User: The target is protein-N(Pi)-phosphohistidine--sugar phosphotransferase from Companilactobacillus.

Target sequence: MGLFSRKKVDEFVAPANGKLIHLDKVSDPVFSQKLMGDGFAVAPSDGTIVAPIGGVIGTVFPTKHALMITSKHGLEIMLHLGIDTVELKGKPFEMFIKEGETVKTGQKLATMDLEQIKAAKKDSSIMTIITNSDAVKEMGTFEEKDVLAGDQALDVTIN

Starting minibinder: DLLREARRELRPFIREFVLAHLRGDVEVYRDVDTDSPVFEARLPDDRYLVLRVSEEGVDISFTRRRARR

A model of the two together, with the target as the first chain:
Amino acid sequence: MGLFSRKKVDEFVAPANGKLIHLDKVSDPVFSQKLMGDGFAVAPSDGTIVAPIGGVIGTVFPTKHALMITSKHGLEIMLHLGIDTVELKGKPFEMFIKEGETVKTGQKLATMDLEQIKAAKKDSSIMTIITNSDAVKEMGTFEEKDVLAGDQALDVTIN
Amino acid sequence: DLLREARRELRPFIREFVLAHLRGDVEVYRDVDTDSPVFEARLPDDRYLVLRVSEEGVDISFTRRRARR
Repeated sequence: MGLFSRKKVDEFVAPANGKLIHLDKVSDPVFSQKLMGDGFAVAPSDGTIVAPIGGVIGTVFPTKHALMITSKHGLEIMLHLGIDTVELKGKPFEMFIKEGETVKTGQKLATMDLEQIKAAKKDSSIMTIITNSDAVKEMGTFEEKDVLAGDQALDVTIN
Repeated sequence: DLLREARRELRPFIREFVLAHLRGDVEVYRDVDTDSPVFEARLPDDRYLVLRVSEEGVDISFTRRRARR
């Protein structure tokens, strides 16, 4: 076993154009307190959503406000589109991928209608959350900044 | 360091909690007696997972009744 001789790193990119922010800045305390795991958020300026990391698409939730990705190094990632957006019953969202599909980093996954979300008085922030925290050896750091979809966001070292 | 303790206490139940959140079945509110945050997840088996985080500490409990608001 080469465990002690190899460094495994998953390199995450911004899933949308907007402002890359630390997770503690989002309005929902379940996300901001990292109860479901650490990660990062983007306050989007545009509704085109790309894969923050390549891997296999897991569950796409029926209301299309969230989906799971398993990275090549075994991180389980939740990509969550907006806050409390399950209540919109899928109306703002369109998915271009399905469960079981392999995607590349930066591949277009979905669109979210920012105007519908704003009209519903909901936060459009996009959270990228690593839910299997025990697999994480080290979370990288990043500065909050304006980003385009596909810009480097966060590197994560795996056990 | 109540946040680290809360994450640690939640870890054995993280899959259930994530699924509850995805269903829209997690509520966040303030306890009427302590004025501290409560995270209440409705589970498929008619229980509620209740996480309370206060200066007194972190508590996780399971109940078939909704926590008081």

Every structure and binding outcome here is a prediction, with no experimental measurement behind it.

The first round is F17S, in the binder's second helix, where F17 lies against the target's V30, L35 and M36. How does it fare against the starting design, our parent?

Expert: It is predicted to fare far worse, with no reliable bound structure. Small, polar serine probably leaves bare the hydrophobic patch that the phenyl ring covers. A mutation is carried forward only if it improves on the parent, so F17 stays.

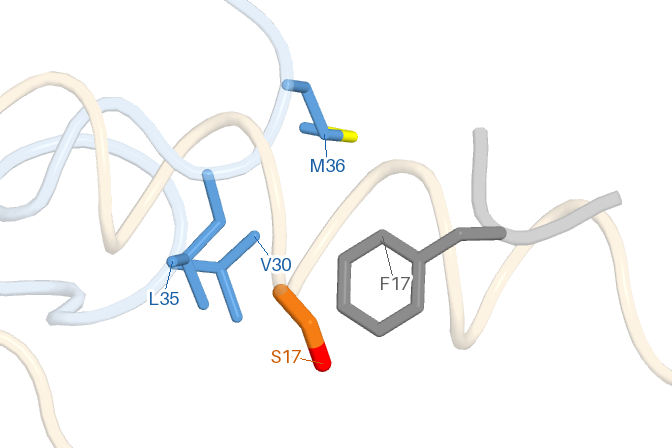
F17S overlaid on the parent's pose beside V30, L35 and M36, with the old side chain gray, the new one orange and target residues blue. In every panel, a dashed line is a polar contact in that particular model; a bond that most other predictions lack is treated as absent in the text.

User: A6, in the first helix, only grazes the target's L35. With A6S, would the binder hold on more firmly?

Expert: No, much less firmly in the prediction, which settles on no clear binding mode. So slight a contact does not explain this. Serine favors helices less than alanine and might unsettle the binder itself.

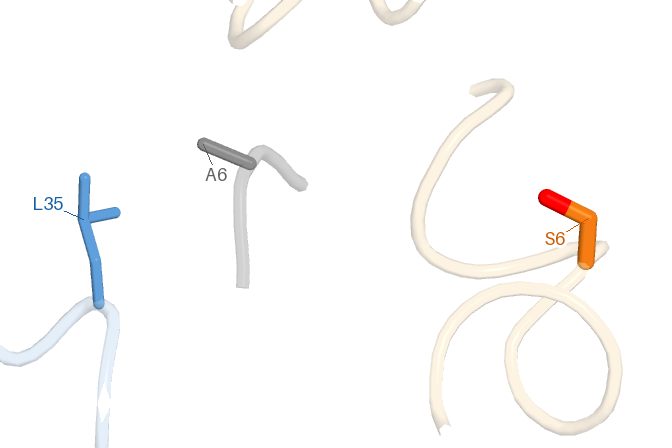
A6S overlaid on the parent's pose near the target's L35.

User: L22, in the second helix, rests on the target's F61 and M78, and its backbone hydrogen-bonds to the target's H65. If we make L22I, do we lose affinity?

Expert: Yes, predicted affinity falls sharply, and the binder's placement becomes uncertain. Isoleucine is just as hydrophobic but branches closer to the backbone, so leucine's particular shape probably matters here.

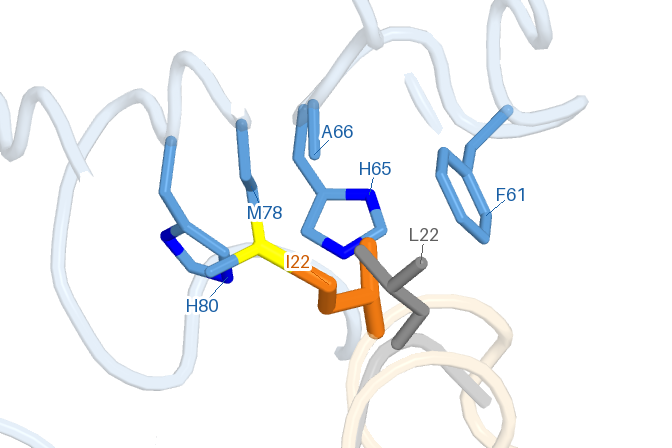
L22I with the target's F61, H65, M78 and H80.

User: R7, in the first helix, hydrogen-bonds to the backbone of the target's Q33 and leans on its K34 and L35. Would binding suffer with R7V?

Expert: Yes, computed binding suffers badly, and no dependable complex emerges. Valine is short and has no side-chain hydrogen-bond donor, so it likely cannot replace arginine's link to the target's backbone.

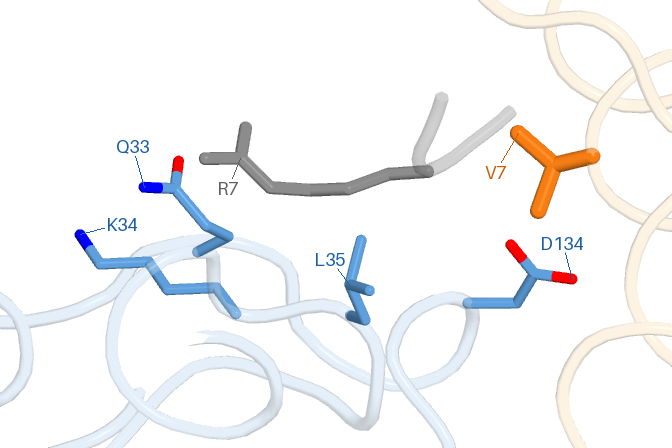
R7V overlaid on the parent's pose near the target's Q33, K34 and L35.

User: R11, also in the first helix, packs against the target's D134 and forms a salt bridge with it. Would R11F strengthen the grip?

Expert: No, the modelled grip weakens greatly, leaving the docking unresolved. Phenylalanine offers a carboxylate no complementary charge, which is the likely cost.

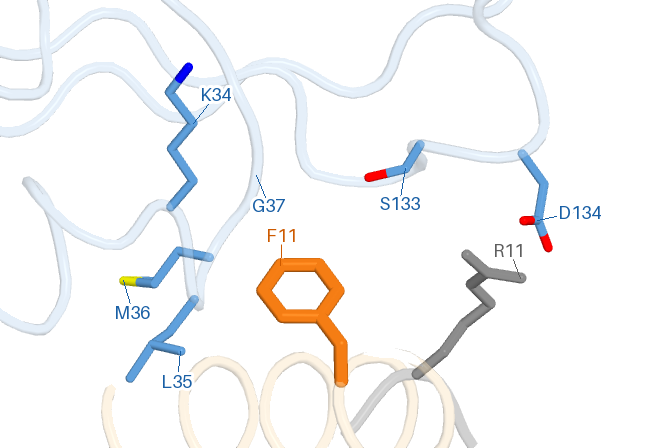
R11F with the target's L35, M36, S133 and D134.

User: Back at R7, with its bond to the target's Q33 backbone and its packing on K34 and L35, does R7E strengthen the hold?

Expert: No, predicted binding gets much weaker, with no trustworthy arrangement of the chains. Glutamate could in principle pair with the target's K34, but it cannot donate a hydrogen bond to a backbone carbonyl, as arginine presumably does.

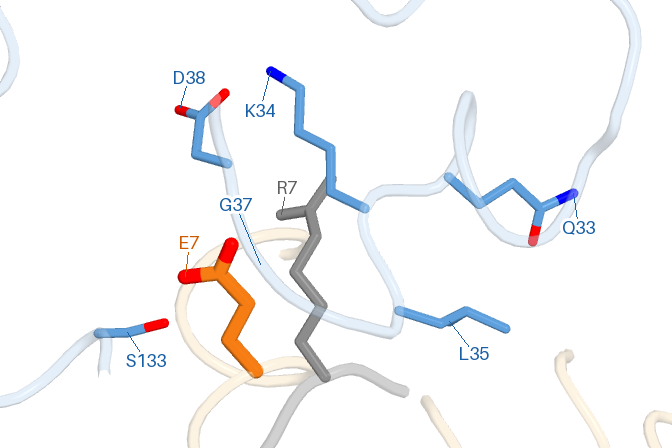
R7E with the target's Q33, K34, L35 and D38.

User: G24, in a binder loop, just brushes the target's V86. How does G24S compare with the parent?

Expert: It fares far worse in the prediction, and its position on the target is unclear. The contacts offer little explanation. The loop may need backbone angles that glycine adopts most easily, or there may be no room for a side chain.

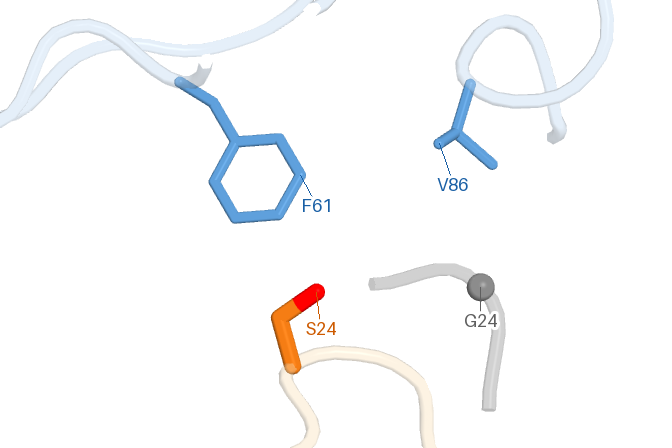
G24S overlaid on the parent's pose near the target's F61 and V86.

User: Had R7W been chosen, replacing the arginine that lies along the target's Q33, K34 and L35, would the binder hold more firmly?

Expert: No, it is expected to hold far less firmly, and no convincing complex forms. Tryptophan has a donor, but its rigid rings probably cannot place it where flexible arginine reaches.

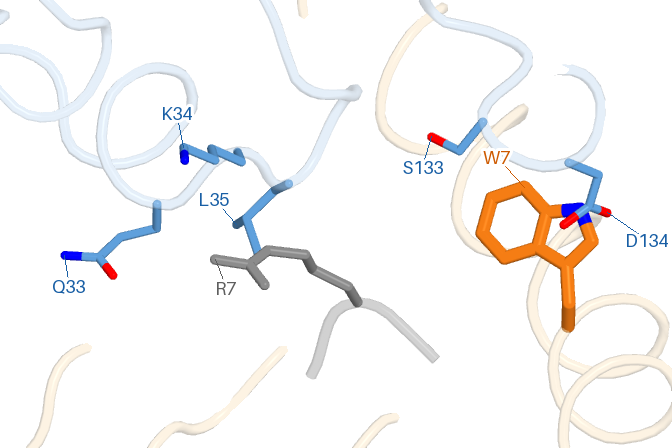
R7W overlaid on the parent's pose near the target's Q33, K34, L35 and S133.

User: If R11M replaces the arginine paired with the target's D134, do we lose affinity?

Expert: Yes, computed affinity drops steeply, again without a reliable structure. Methionine is long and flexible but uncharged. Together with R11F, this suggests that the salt bridge matters and hydrophobic bulk cannot substitute for it.

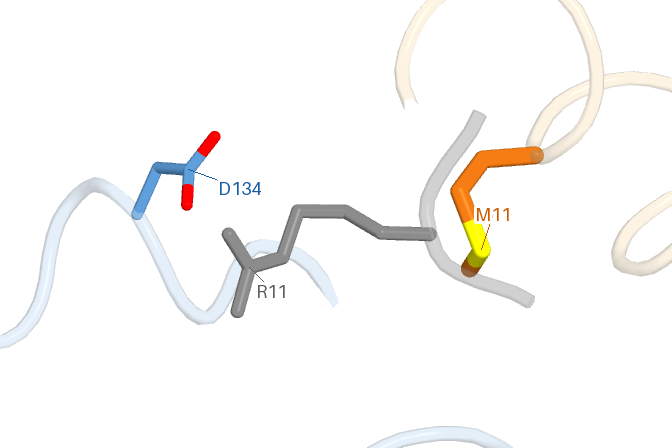
R11M with the target's D134.

User: I14, in the second helix, sits against the target's M36. If I14K were made, would binding suffer?

Expert: No, predicted binding actually improves. K14 still packs on M36, adds packing on the target's T131, and hydrogen-bonds to both their backbones and to S133. Lysine likely suits this boundary between oily and polar surface because its carbon chain covers the methionine while its amino group reaches oxygen atoms beyond. The I14K design becomes the parent.

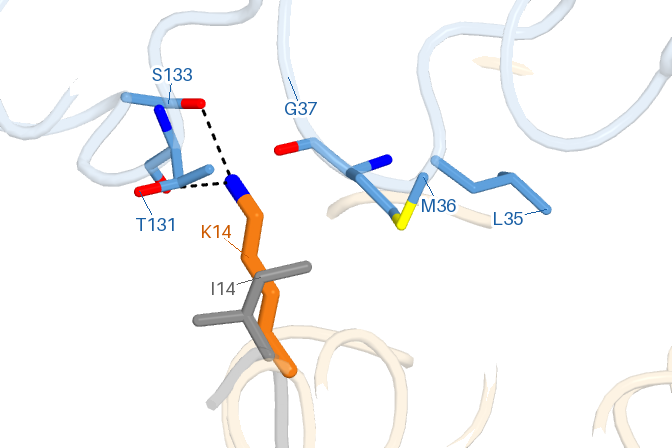
I14K with the target's M36, T131 and S133.

User: In this parent, H21 of the second helix hydrogen-bonds to the target's D28 and nestles among its V30, F31, M36 and H80. Would H21T strengthen the grip?

Expert: No, it weakens the modelled grip. T21 keeps only the contact with M36. Threonine is polar too, but it seems too short to fill the space or reach D28, whereas histidine's ring does both.

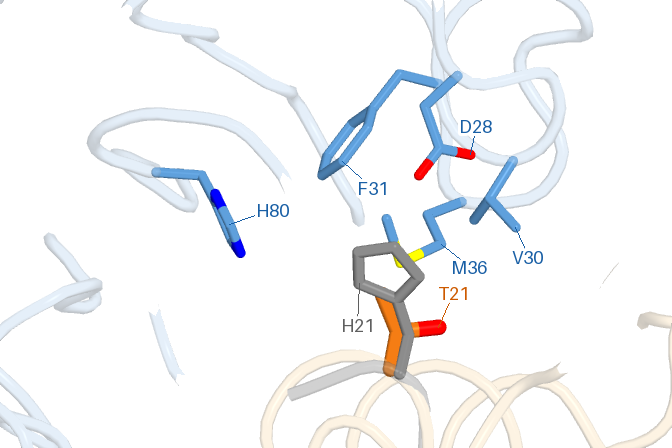
H21T with the target's D28, V30, F31, M36 and H80.

User: R23, at the end of that helix, now makes only glancing contact with the target's V86. Does R23W strengthen the hold?

Expert: No, predicted binding stays roughly where it was. W23 settles onto the target's F61 and P62, but the binder's L10 loses contact with the target's L35, and H21 with the target's H80. The gains and losses may cancel, and the parent keeps R23.

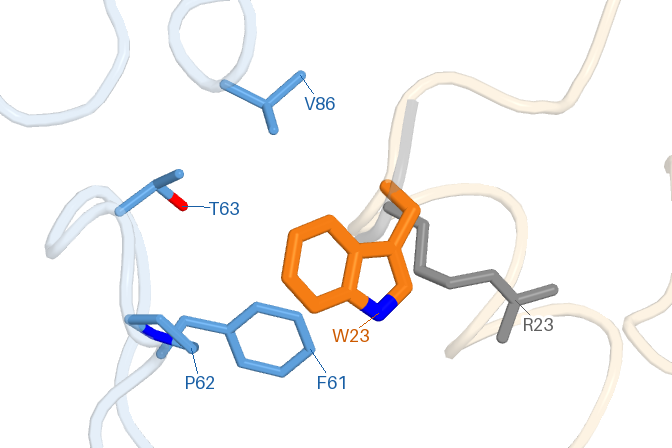
R23W with the target's F61, P62 and V86.

User: How does R7H fare against the parent, whose arginine still bonds to the target's Q33 backbone and packs on K34 and L35?

Expert: It is predicted to fare worse. H7 keeps the packing on both residues, but its hydrogen bond goes to the backbone of K34 instead of Q33. The shorter, mostly neutral histidine appears to be only a partial stand-in for arginine.

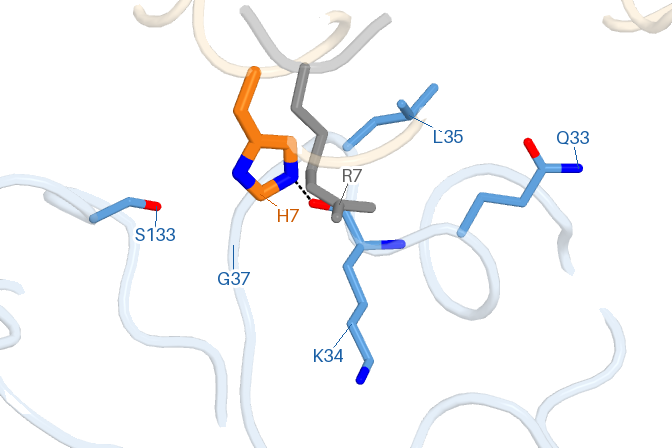
R7H with the target's Q33, K34 and L35.

User: F39, on the binder's second strand, covers the target's P29, V30 and L35. With F39H, would the binder hold more firmly?

Expert: No, far less firmly, the prediction says. H39 hydrogen-bonds to the target's D28 and keeps V30, but lets go of P29 and L35. Elsewhere, the binder's R23 picks up the target's F61, while R7 stops packing on K34 and L35, and F17 also loses L35. A polar ring probably disrupts the hydrophobic cluster around the target's L35 by more than the new bond can repay.

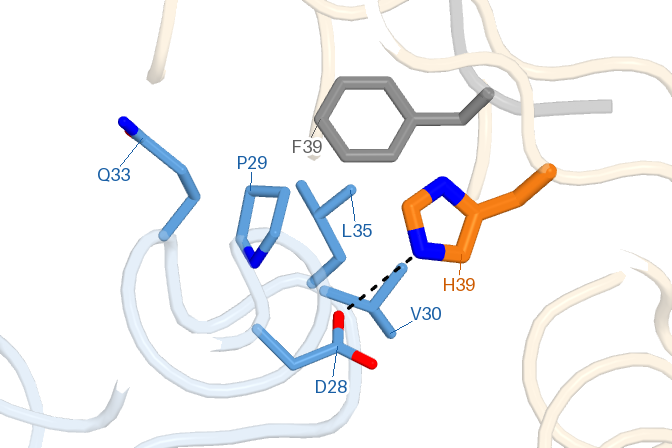
F39H with the target's D28, P29, V30 and L35.

User: If we make R7Y, at the arginine beside the target's Q33, K34 and L35, do we lose affinity?

Expert: Yes, a great deal of predicted affinity. Y7 leaves all three for the target's S133, packing on it and hydrogen-bonding to its backbone and side chain, while the binder's R11 gains packing on the target's D134. These contacts apparently cannot replace the old ones. Every substitution tried here lacks arginine's combination of reach and positive charge, which may be why all fall short.

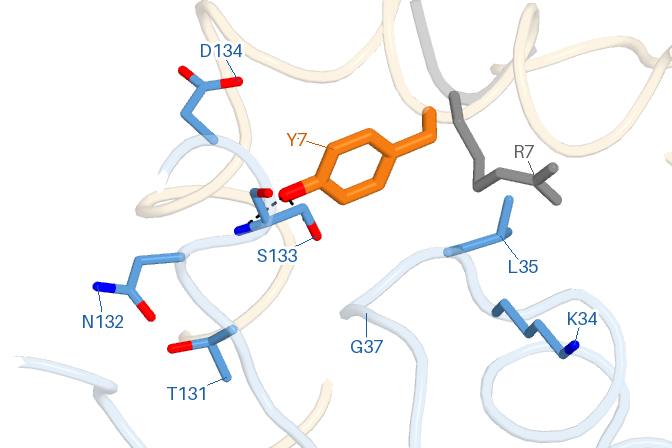
R7Y with the target's K34, L35, S133 and D134.

User: L22 still rests on the target's F61 and M78, with its backbone bonded to H65. Would binding suffer with L22K?

Expert: Yes, modelled binding suffers severely, and the complex is no longer well defined. Lysine likely puts a charge against hydrophobic surface. Taken with L22I, this suggests the site needs both leucine's nonpolar character and its shape.

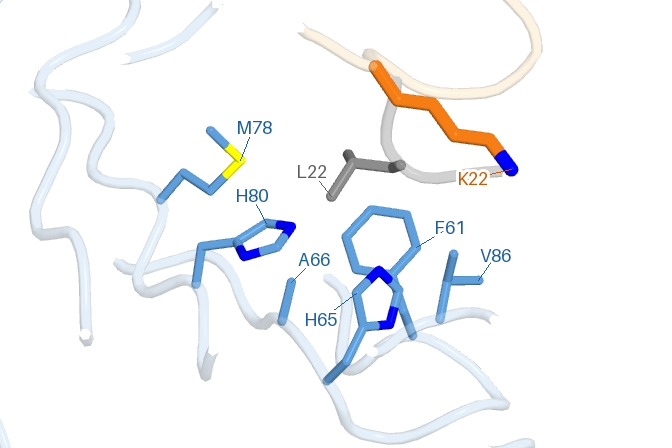
L22K overlaid on the parent's pose near the target's F61, H65 and M78.

User: P37, on the second strand, has no lasting contact with the target. Would P37Q strengthen the grip?

Expert: Yes, it strengthens predicted binding. Q37 hydrogen-bonds to the target's Q33, plausibly because glutamine brings both length and an amide that can donate or accept. Removing proline may also suit the strand, though this round cannot separate the two effects. P37Q is carried forward.

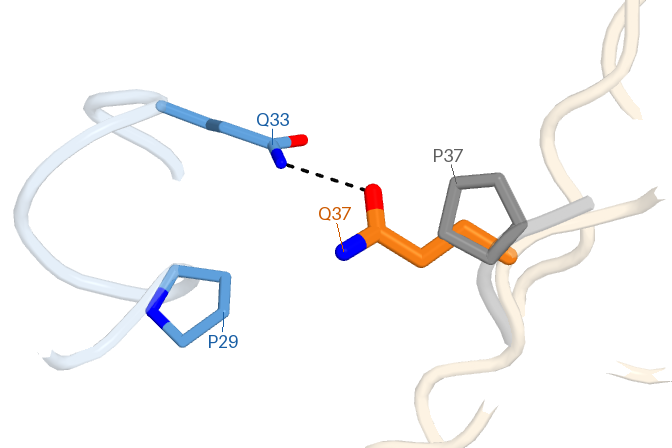
P37Q with the target's P29 and Q33.

User: Which design comes out best overall?

Expert: The one combining I14K and P37Q. It is predicted to bind far better than the start, with a confidently modelled interface.

Final sequence: DLLREARRELRPFKREFVLAHLRGDVEVYRDVDTDSQVFEARLPDDRYLVLRVSEEGVDISFTRRRARR

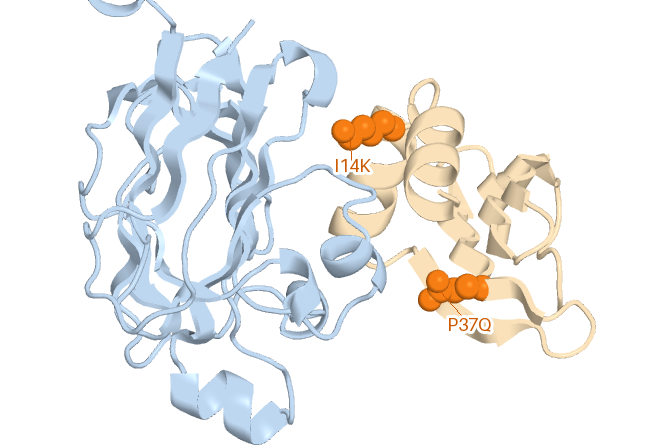
The final complex, with the target pale blue, the binder pale orange and the side chains changed by I14K and P37Q as orange spheres.

User: What does this target want from a binder?

Expert: The predictions favor close hydrophobic cover for the target's P29, V30, L35 and M36, led by phenylalanines at binder positions 17 and 39. The binder's L10, V18, V28 and L51 also touch that patch, though none is varied here. Position 22 favors leucine against the target's F61 and M78, and position 21 favors histidine, which packs while bonding to the target's D28.

Around that core, the predictions favor long polar side chains: R7 for the backbone of the target's Q33, R11 for its D134, K14 for its S133 and the backbones of M36 and T131, and Q37 for its Q33. Position 23 tolerates tryptophan without a net gain.

They argue against shrinking the core side chains or making them more polar, replacing R7 or R11, and putting serine at A6 or G24, however little those two touch the target. New contacts are predicted to help when they add to the existing interface, as with K14 and Q37, but not when they displace parts of it, as with W23, H39 and Y7.